The most distinctive feature of this site is a cysteine, set in a loop beside a proline, with a tyrosine just before it and glutamates on either side. It belongs to a 4Fe-4S ferredoxin-type domain-containing protein, a family in which cysteines typically hold an iron-sulfur cluster. The sequence used here may be only one domain of the protein.

Target: MEKRTEKSQKTMDFDIKLDMDKCTGCGTCYEVCPSECFGEPEGGKVNVIEENREDCVGCRACETQCPDEAIEIIEN

The binder was a nanobody, a single antibody domain that meets its target through three loops (CDR1, CDR2 and CDR3), here with some help from the framework. Numbering runs sequentially along each chain.

Starting nanobody: QVQLVESGGGVVQTGDSLMLSCTVSGHIYNILSMGWFRQTPRKQREFVAAIKIRFGVLIYGNSVKGRFTVSRDNAKNMVYLRMNSLKPEDTAVYFCAVFGRKPRPEGPYRMEKYWGQGTQVTVSS

The two are predicted to dock like this:
């Protein structure tokens, strides 16, 4: 039996904002995220793993080290 | 079953060094990262430093980079935080953390976060 989780009831402490127009898929964010919030680079881009957004701990390593300045961590 | 116990906290002076240790007991399936957070009474828990196991990458918060070093001893299931050039603003309760993921038969991973009870570090002017 598959279970669906449709609506989030959680308040996340941090939000990950990834600008796909700026991203060139360097993969640094994937390598440095301690919570594995990003997938492997594919097709010249990385993606946020949606199920893992709630695991972000706000270290900002991805934001600081992105050469494209494509990532912003928003504190809520 | 799983316990993380911090030690090494105390009262020190500005400019001093201090080393925190964390003993990890119990079994954690598929450890992703090990590290340290800190908290003052009026703020959210702040990321300090971590080791990402898969790539051996050391990650530091901007406020501690260049002053703090995170390391681990796999044989003893321990993680350490060496804190140099301490400042009054480093005063906080420091928590050891281990993040792991368990594979699921039919679904995505779930992050499991394990936290210690905290050790106080106080840096006097």
């Amino acid at each position: 039996m598959e279970k669906r989780t449709e609506k989030s009831q959680k308040t996340m402490d941090f939000d990950i904002k990834l600008d796909m127009d700026k991203c060139t898929g360097c993969g640094t964010c994937y390598e440095v995220c301690p919570s594995e919030c990003f997938g492997e680079p594919e097709g010249g881009k990385v993606n946020v793993i949606e199920e893992n957004r709630e695991d972000c701990v706000g270290c900002r390593a991805c934001e600081t080290q992105c050469p494209d300045e494509a990532i912003e961590i928003i504190e809520n | 079953q799983v316990q993380l116990v911090e030690s090494g906290g105390g009262v020190v002076q500005t400019g001093d060094s201090l080393m925190l240790s964390c003993t990890v007991s119990g079994h954690i399936y598929n450890i992703l990262s090990m590290g340290w957070f800190r908290q003052t009474p009026r703020k959210q828990r702040e990321f300090v430093a971590a080791i990402k196991i898969r790539f051996g990458v050391l990650i530091y918060g901007n406020s501690v980079k260049g002053r703090f070093t995170v390391s681990r001893d796999n044989a003893k299931n321990m993680v350490y935080l060496r804190m140099n050039s301490l400042k009054p603003e480093d005063t906080a309760v420091y928590f050891c953390a281990v993040f792991g993921r368990k594979p699921r038969p039919e679904g995505p991973y779930r992050m499991e976060k394990y936290w210690g009870q905290g050790t106080q570090v106080t840096v006097s002017s």

Everything below, structures and outcomes alike, was computed; nobody has measured whether any of these designs binds.

The cysteine is Cys33 of the target, flanked by Tyr30, Glu31, Val32, Pro34, Ser35 and Glu36. A second patch, around Val57 and Cys59, lies alongside. In the starting model, CDR2 covered the Tyr30 to Glu36 stretch, CDR1 sat over Pro34 and Glu36, and CDR3 reached Ser35, Glu54, Asp55 and Val57. Each design below was compared with the working design, meaning the best so far.

The first design changed CDR3, phenylalanine 99 to leucine. The complex formed by the target and the binder bearing this substitution was predicted to be tighter than with the starting design, so it became the working design. Phe99 had packed on the target's Val57; Leu99 packed on Pro34 instead, and the binder's Leu32 picked up Ser35. A smaller greasy side chain may simply have suited this spot better.

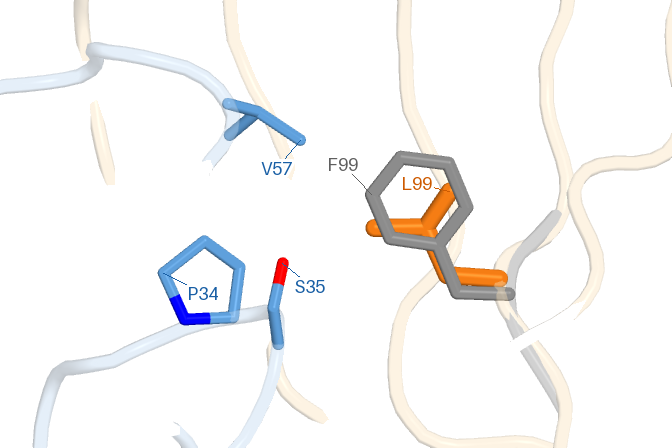
Phenylalanine 99 to leucine, with the old side chain in gray, the new one in orange and the target's Pro34, Ser35 and Val57 in blue. Each close-up shows one of several predicted models, with close polar atoms joined by dashes; some don't hold up in repeat predictions, and the text doesn't count them.

Next came serine 33 to leucine in CDR1. On the target, this was a probable impairment, and a large one; the working design stayed. Ser33 had hydrogen-bonded to the backbone of Pro34 and rested against that residue. With leucine, the model could not place the binder with any confidence, so there were no new contacts to read. Leucine cannot make a side-chain hydrogen bond, which may be part of the problem.

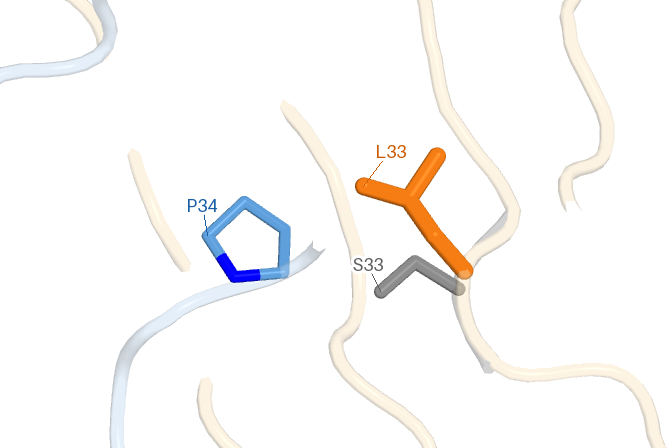
Serine 33 to leucine, laid onto the earlier design's pose, beside the target's Pro34.

In CDR2, phenylalanine 55 was changed to leucine. The change seemed to hurt the predicted binding, and it was not kept. Phe55 had lain against the target's Tyr30 and Glu31, while Leu55 held no steady contact. Nearby, Lys52 lost its packing on Glu36, and Arg54 lost both its hydrogen bond to Tyr30 and its salt bridge with Glu40. Leucine lacks the flat aromatic ring that can pair well with a tyrosine.

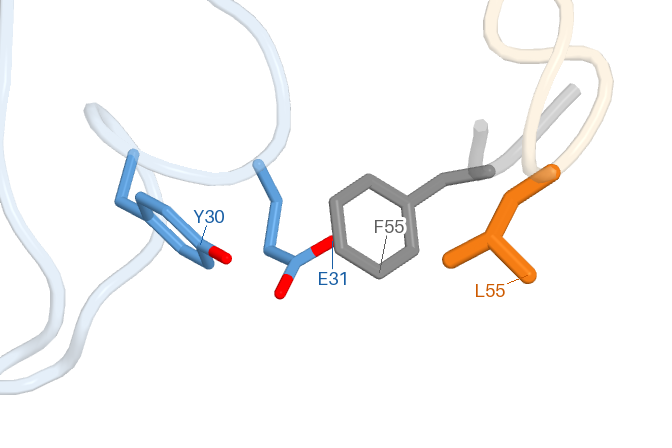
Phenylalanine 55 to leucine, near the target's Tyr30 and Glu31.

Then arginine 110 in CDR3 became asparagine. As far as predicted binding to the target went, the substitution was neutral, and the working design was unchanged. Arg110 had formed a salt bridge with the target's Glu54; Asn110, which carries no charge, made no steady contact. That bridge was apparently worth little to the modelled complex.

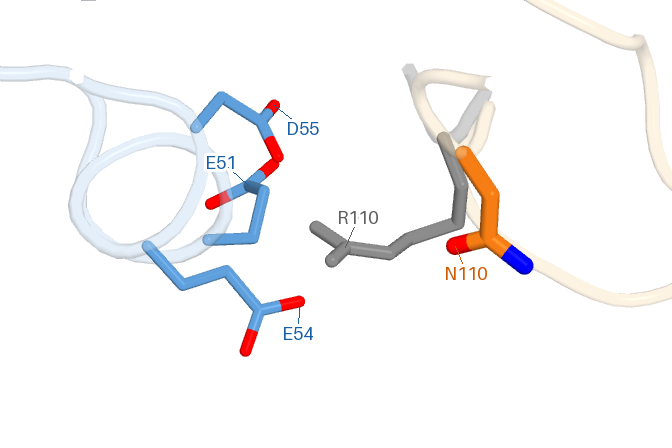
Arginine 110 to asparagine, near the target's Glu51, Glu54 and Asp55.

Back in CDR2, lysine 52 was swapped for arginine. With it applied, binding to the target was presumably enhanced, and this became the working design. Lys52 had hydrogen-bonded to the backbones of Tyr30 and Cys33 and packed on Cys33 and Glu36. Arg52 kept only the bond to Cys33. Elsewhere, the binder's Ile59 gained packing on Val32, while Arg54 lost its salt bridge with Glu40. The contacts don't readily explain the gain, though the positive charge was retained.

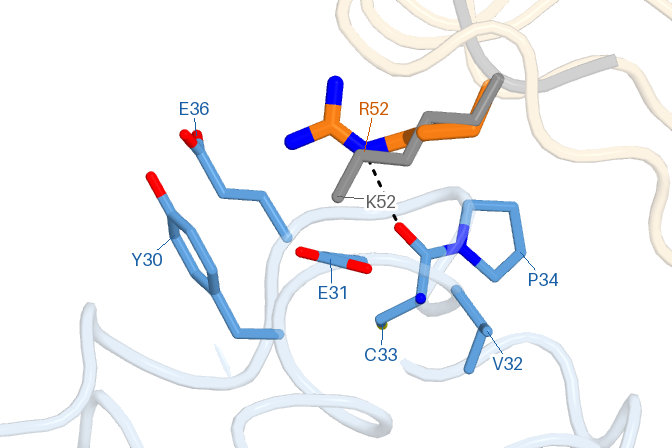
Lysine 52 to arginine, among the target's Tyr30, Glu31, Val32, Cys33, Pro34 and Glu36.

Position 55 was revisited with phenylalanine 55 to threonine. With this substitution, the binder was predicted to rank below the working design, which stayed in place. Packing on Tyr30 and Glu31 shrank to a glancing touch on Glu31, and Arg54 lost its hydrogen bond to Tyr30. Arg52 gained backbone hydrogen bonds to Tyr30 and Glu31 plus packing on Pro34, but these evidently did not compensate. Threonine is small and has no ring to offer.

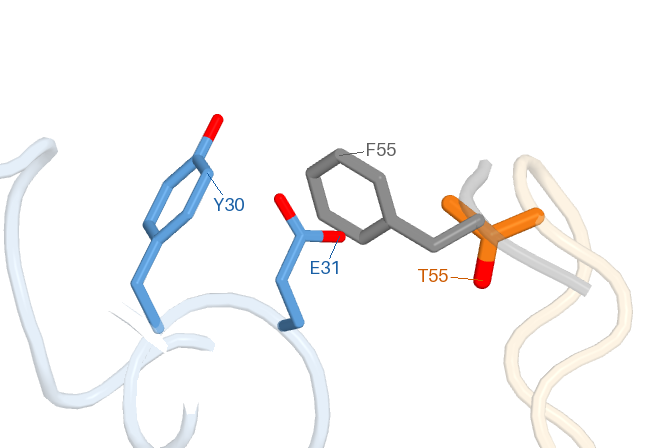
Phenylalanine 55 to threonine, near the target's Tyr30 and Glu31.

Arginine 52 to asparagine followed. The complex formed by the target and the binder bearing it was likely looser than with the working design, so Arg52 stayed. Asn52 still hydrogen-bonded to the backbone of Cys33 and added a bond to that of Glu31. What it gave up was length and positive charge, a plausible loss beside glutamates.

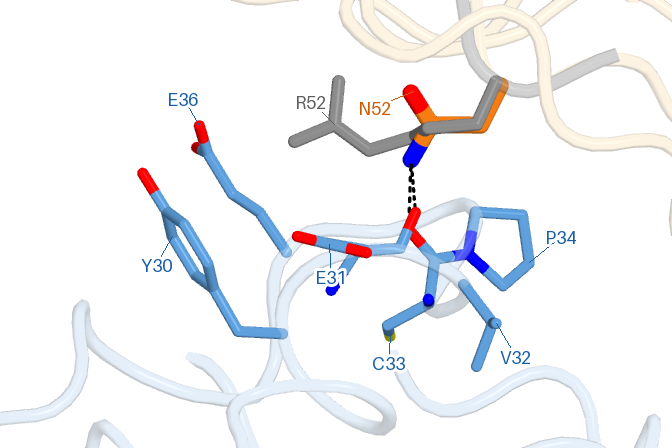
Arginine 52 to asparagine, among the target residues from Tyr30 to Glu36.

Another CDR2 design carried isoleucine 59 to tyrosine. On the target, this was a probable impairment, again a large one, and was dropped. Ile59 had packed on Val32 and Cys59, linking the two patches of the site. No trustworthy pose emerged with Tyr59, perhaps because the larger side chain did not fit there.

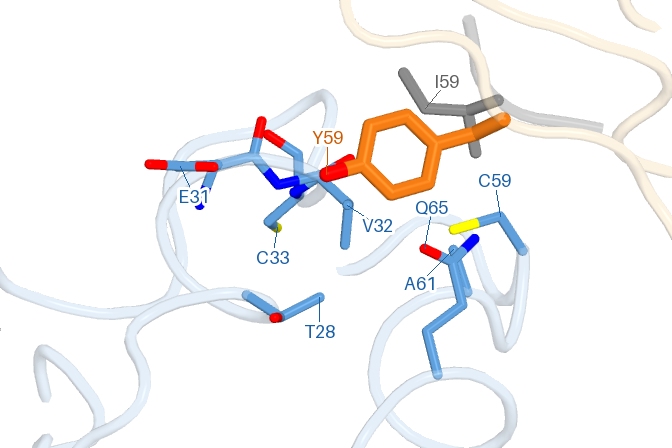
Isoleucine 59 to tyrosine, laid onto the earlier design's pose, near the target's Val32, Cys33 and Cys59.

Arginine 54 to serine, also in CDR2, came next. The change seemed to hurt the predicted binding, and the working design stood. Arg54 had hydrogen-bonded to the target's Tyr30; the much shorter Ser54 reached nothing steadily. Ile59 also lost its packing on Val32, and Arg110 its salt bridge with Glu54. The lost reach to Tyr30 may account for some of the decline.

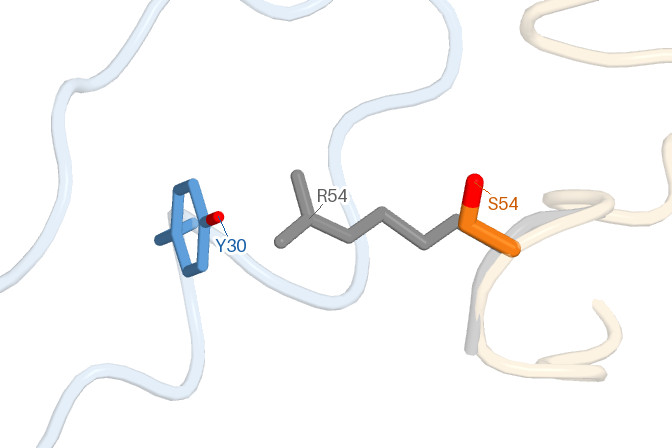
Arginine 54 to serine, near the target's Tyr30.

Phenylalanine 55 to leucine was then repeated, now with Arg52 in place. As far as predicted binding to the target went, it was strongly detrimental, and Phe55 stayed. Leu55 packed on Glu31 but not on Tyr30. Arg52 gained hydrogen bonds to the backbones of Tyr30 and Glu31, while Arg54 lost its bond to Tyr30 and Leu32 its contact with Ser35. Again, the missing aromatic ring is a reasonable suspect.

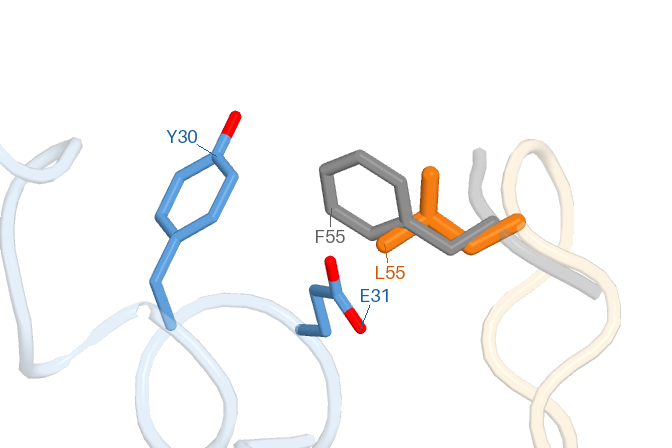
Phenylalanine 55 to leucine in the design carrying Arg52, near the target's Tyr30 and Glu31.

In CDR3, proline 108 was changed to histidine. With it applied, binding to the target was presumably maintained, and the working design did not change. Pro108 had packed on the target's Glu51, and His108 made no steady contact. The contact with Glu51 seems to have mattered little.

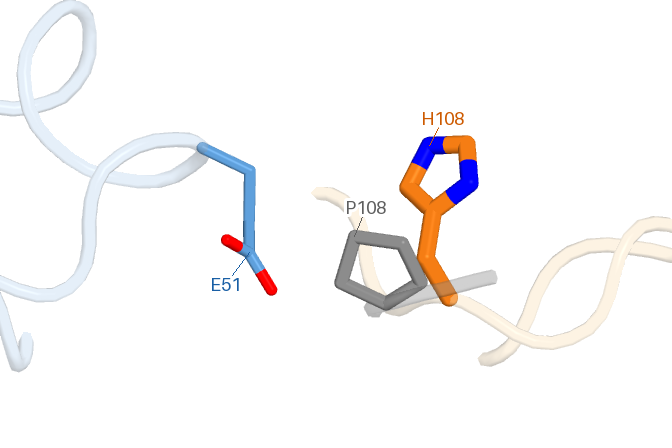
Proline 108 to histidine, near the target's Glu51.

Serine 33 to leucine also returned in the newer background. With it, the binder was predicted to rank far below the working design, so Ser33 remained. This time there was a pose to read: Leu33 still packed on Pro34 but had lost the hydrogen bond to its backbone. Arg52 gained packing on Val32 and Pro34, while Leu32 let go of Ser35 and Phe47 of Val57. Contact with the proline alone was apparently not enough.

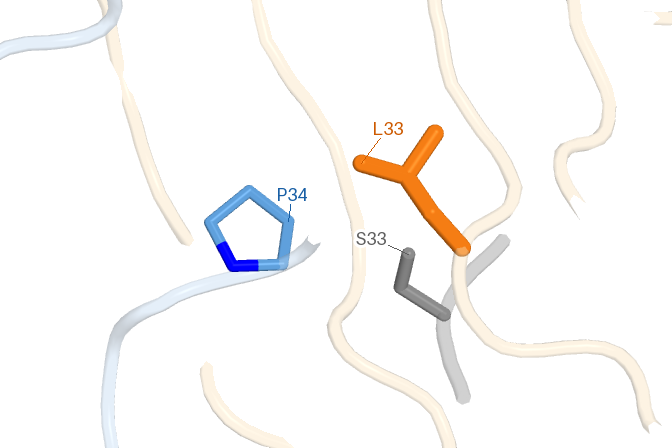
Serine 33 to leucine in the design carrying Arg52, beside the target's Pro34.

One design combined four substitutions: leucine 32 to tyrosine, arginine 52 to isoleucine, isoleucine 59 to valine and leucine 99 to tyrosine. The complex formed by the target and the binder bearing them was likely looser than with the working design, and none was kept. The whole pose shifted. Tyr32 packed on Pro34 and Glu36, Ile52 on Val32, Cys33 and Pro34, and Tyr99 on Ser35 and Val57, while Val59 kept its predecessor's contacts. Arg101 lost its bond to the Ser35 backbone and its salt bridge with Asp55. The combination cannot show which change was to blame.

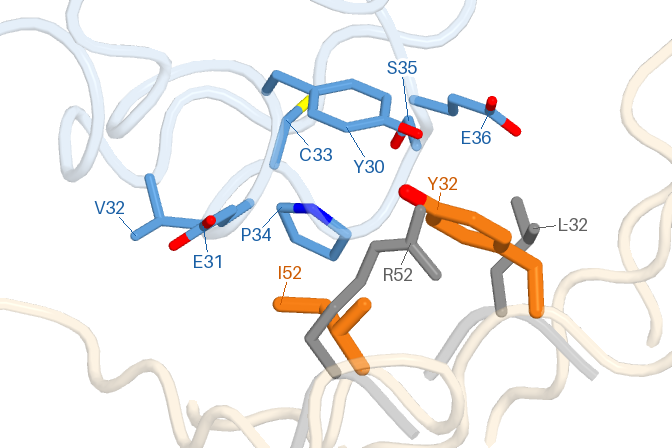
Arginine 52 to isoleucine and leucine 32 to tyrosine from the four-substitution design, among the target residues from Tyr30 to Glu36.

Isoleucine 59 to serine was tested by itself. On the target, it was a probable impairment, and a severe one, so Ile59 stayed. Ser59 hydrogen-bonded to the backbone of Val32, but the packing on Val32 and Cys59 was gone. Phe47 gained contact with Pro34, without rescuing the prediction. A small polar side chain is a poor replacement for a greasy one between such neighbors.

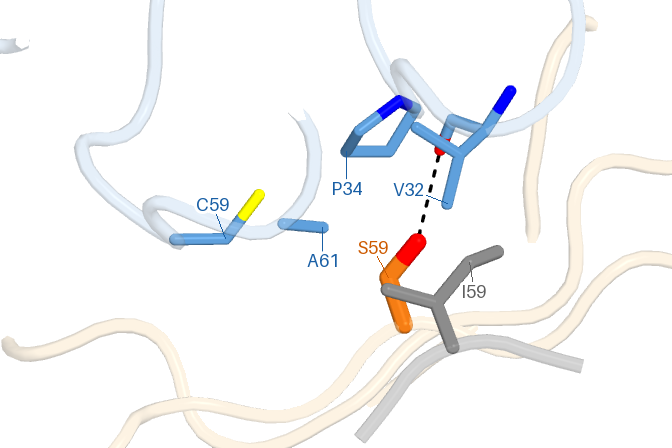
Isoleucine 59 to serine, near the target's Val32, Pro34 and Cys59.

Next, arginine 52 became phenylalanine. The change seemed to hurt the predicted binding badly, and it was rejected. Phe52 packed on five target residues, Glu31, Val32, Cys33, Pro34 and Glu36, yet lost the hydrogen bond to the Cys33 backbone. Leu99 also left Pro34, and Pro108 left Glu51. More contact did not make up for an uncharged side chain facing glutamates, or so the result suggests.

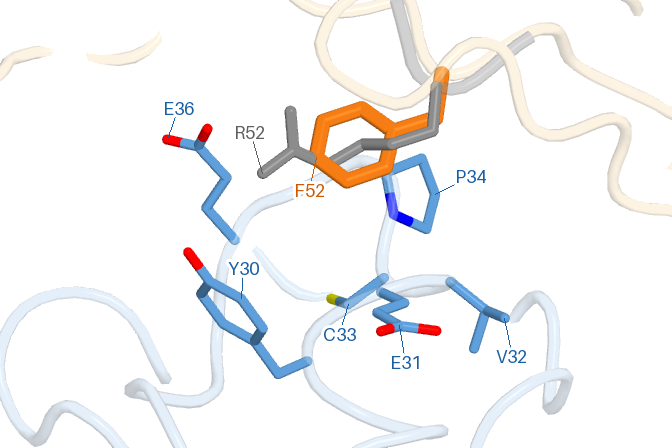
Arginine 52 to phenylalanine, among the target residues from Tyr30 to Glu36.

In CDR1, leucine 32 was replaced by methionine. As far as predicted binding to the target went, this was neutral, and the working design stayed. Met32 packed on Ser35 and Glu36 just as Leu32 had. Arg52 gained packing on Glu36, while salt bridges from Arg101 to Glu36 and Arg110 to Glu54 disappeared. The two side chains are similar in size and greasiness, consistent with a wash.

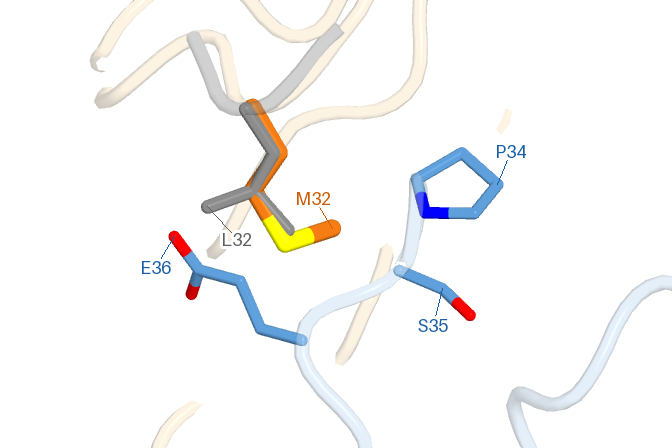
Leucine 32 to methionine, near the target's Pro34, Ser35 and Glu36.

Another combination brought leucine 32 to valine, valine 57 to isoleucine, proline 108 to serine and tyrosine 109 to arginine. With all four applied, binding to the target was presumably enhanced, and together they became part of the working design. Val32 kept Glu36 but not Ser35. Ile57 held Val32 and added Glu31. Ser108 lost Glu51, and Leu99 lost Pro34. Arg109 formed a salt bridge with Glu36, where Tyr109 had only grazed Asn52. That new charge pairing is an attractive explanation, but the four were never separated.

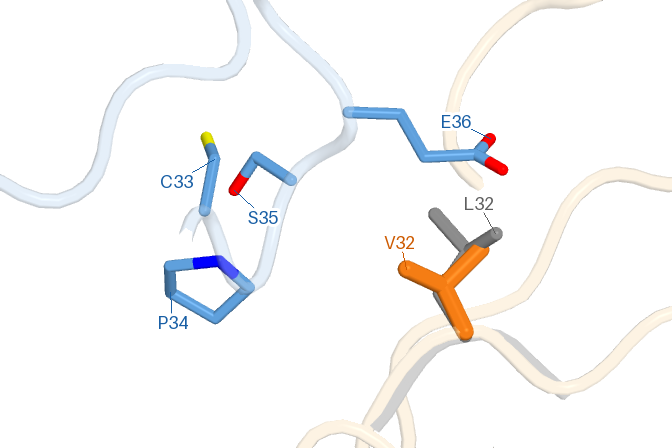
Leucine 32 to valine from the second four-substitution design, near the target's Cys33, Pro34, Ser35 and Glu36.

Phenylalanine 55 to tyrosine was tried on this new background. With it, the binder was predicted to rank below the working design, and Phe55 was retained. Tyr55 hydrogen-bonded to the target's Tyr30 and still packed on Glu31, but no longer packed on Tyr30. The added polar group apparently did not repay that lost packing.

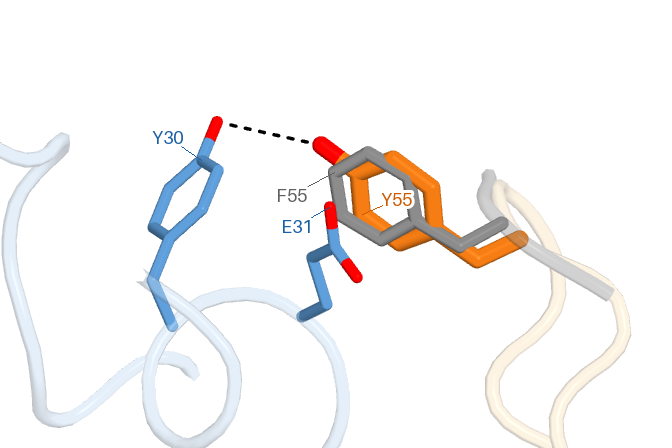
Phenylalanine 55 to tyrosine, near the target's Tyr30 and Glu31.

The best design overall was therefore the one carrying leucine 99, arginine 52, valine 32, isoleucine 57, serine 108 and arginine 109. It was predicted to bind far better than the starting nanobody, with a confidently modelled interface.

Best design: QVQLVESGGGVVQTGDSLMLSCTVSGHIYNIVSMGWFRQTPRKQREFVAAIRIRFGILIYGNSVKGRFTVSRDNAKNMVYLRMNSLKPEDTAVYFCAVLGRKPRPEGSRRMEKYWGQGTQVTVSS

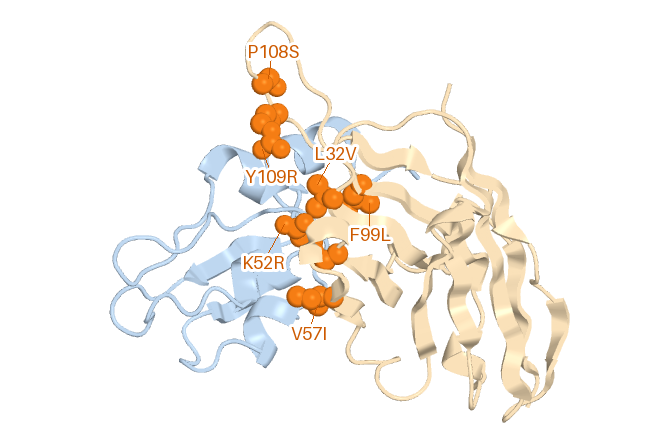
The whole complex, target in pale blue and binder in pale orange, with the side chains that differ from the starting design shown as orange spheres.

What the predictions favor for this target is a greasy and aromatic core ringed by positive charge. Position 55 should stay phenylalanine, packed on Tyr30 and Glu31; leucine, threonine and tyrosine all fell short. Position 59 calls for a mid-sized greasy side chain between Val32 and Cys59. Isoleucine served well, while tyrosine and serine were strongly disfavored. Position 33 should stay serine, bonded to the Pro34 backbone, since leucine failed twice.

Position 52 favors arginine, ahead of lysine and well ahead of the uncharged side chains tried alone; in the best model it bonds to the Cys33 backbone and bridges to Glu36. Arg101 and Arg109 also pair with Glu36, although Arg109 was only tested in company. Arg54 looked worth keeping in an earlier background, but it makes no notable contact in the best model.

Position 32 tolerates modest greasy side chains, and leucine beat phenylalanine at 99. Positions 108 and 110 look forgiving. The things to avoid are trading away Phe55's ring, putting bulk or polarity at 59, and removing the positive charge at 52, even when the replacement appears to touch more of the target.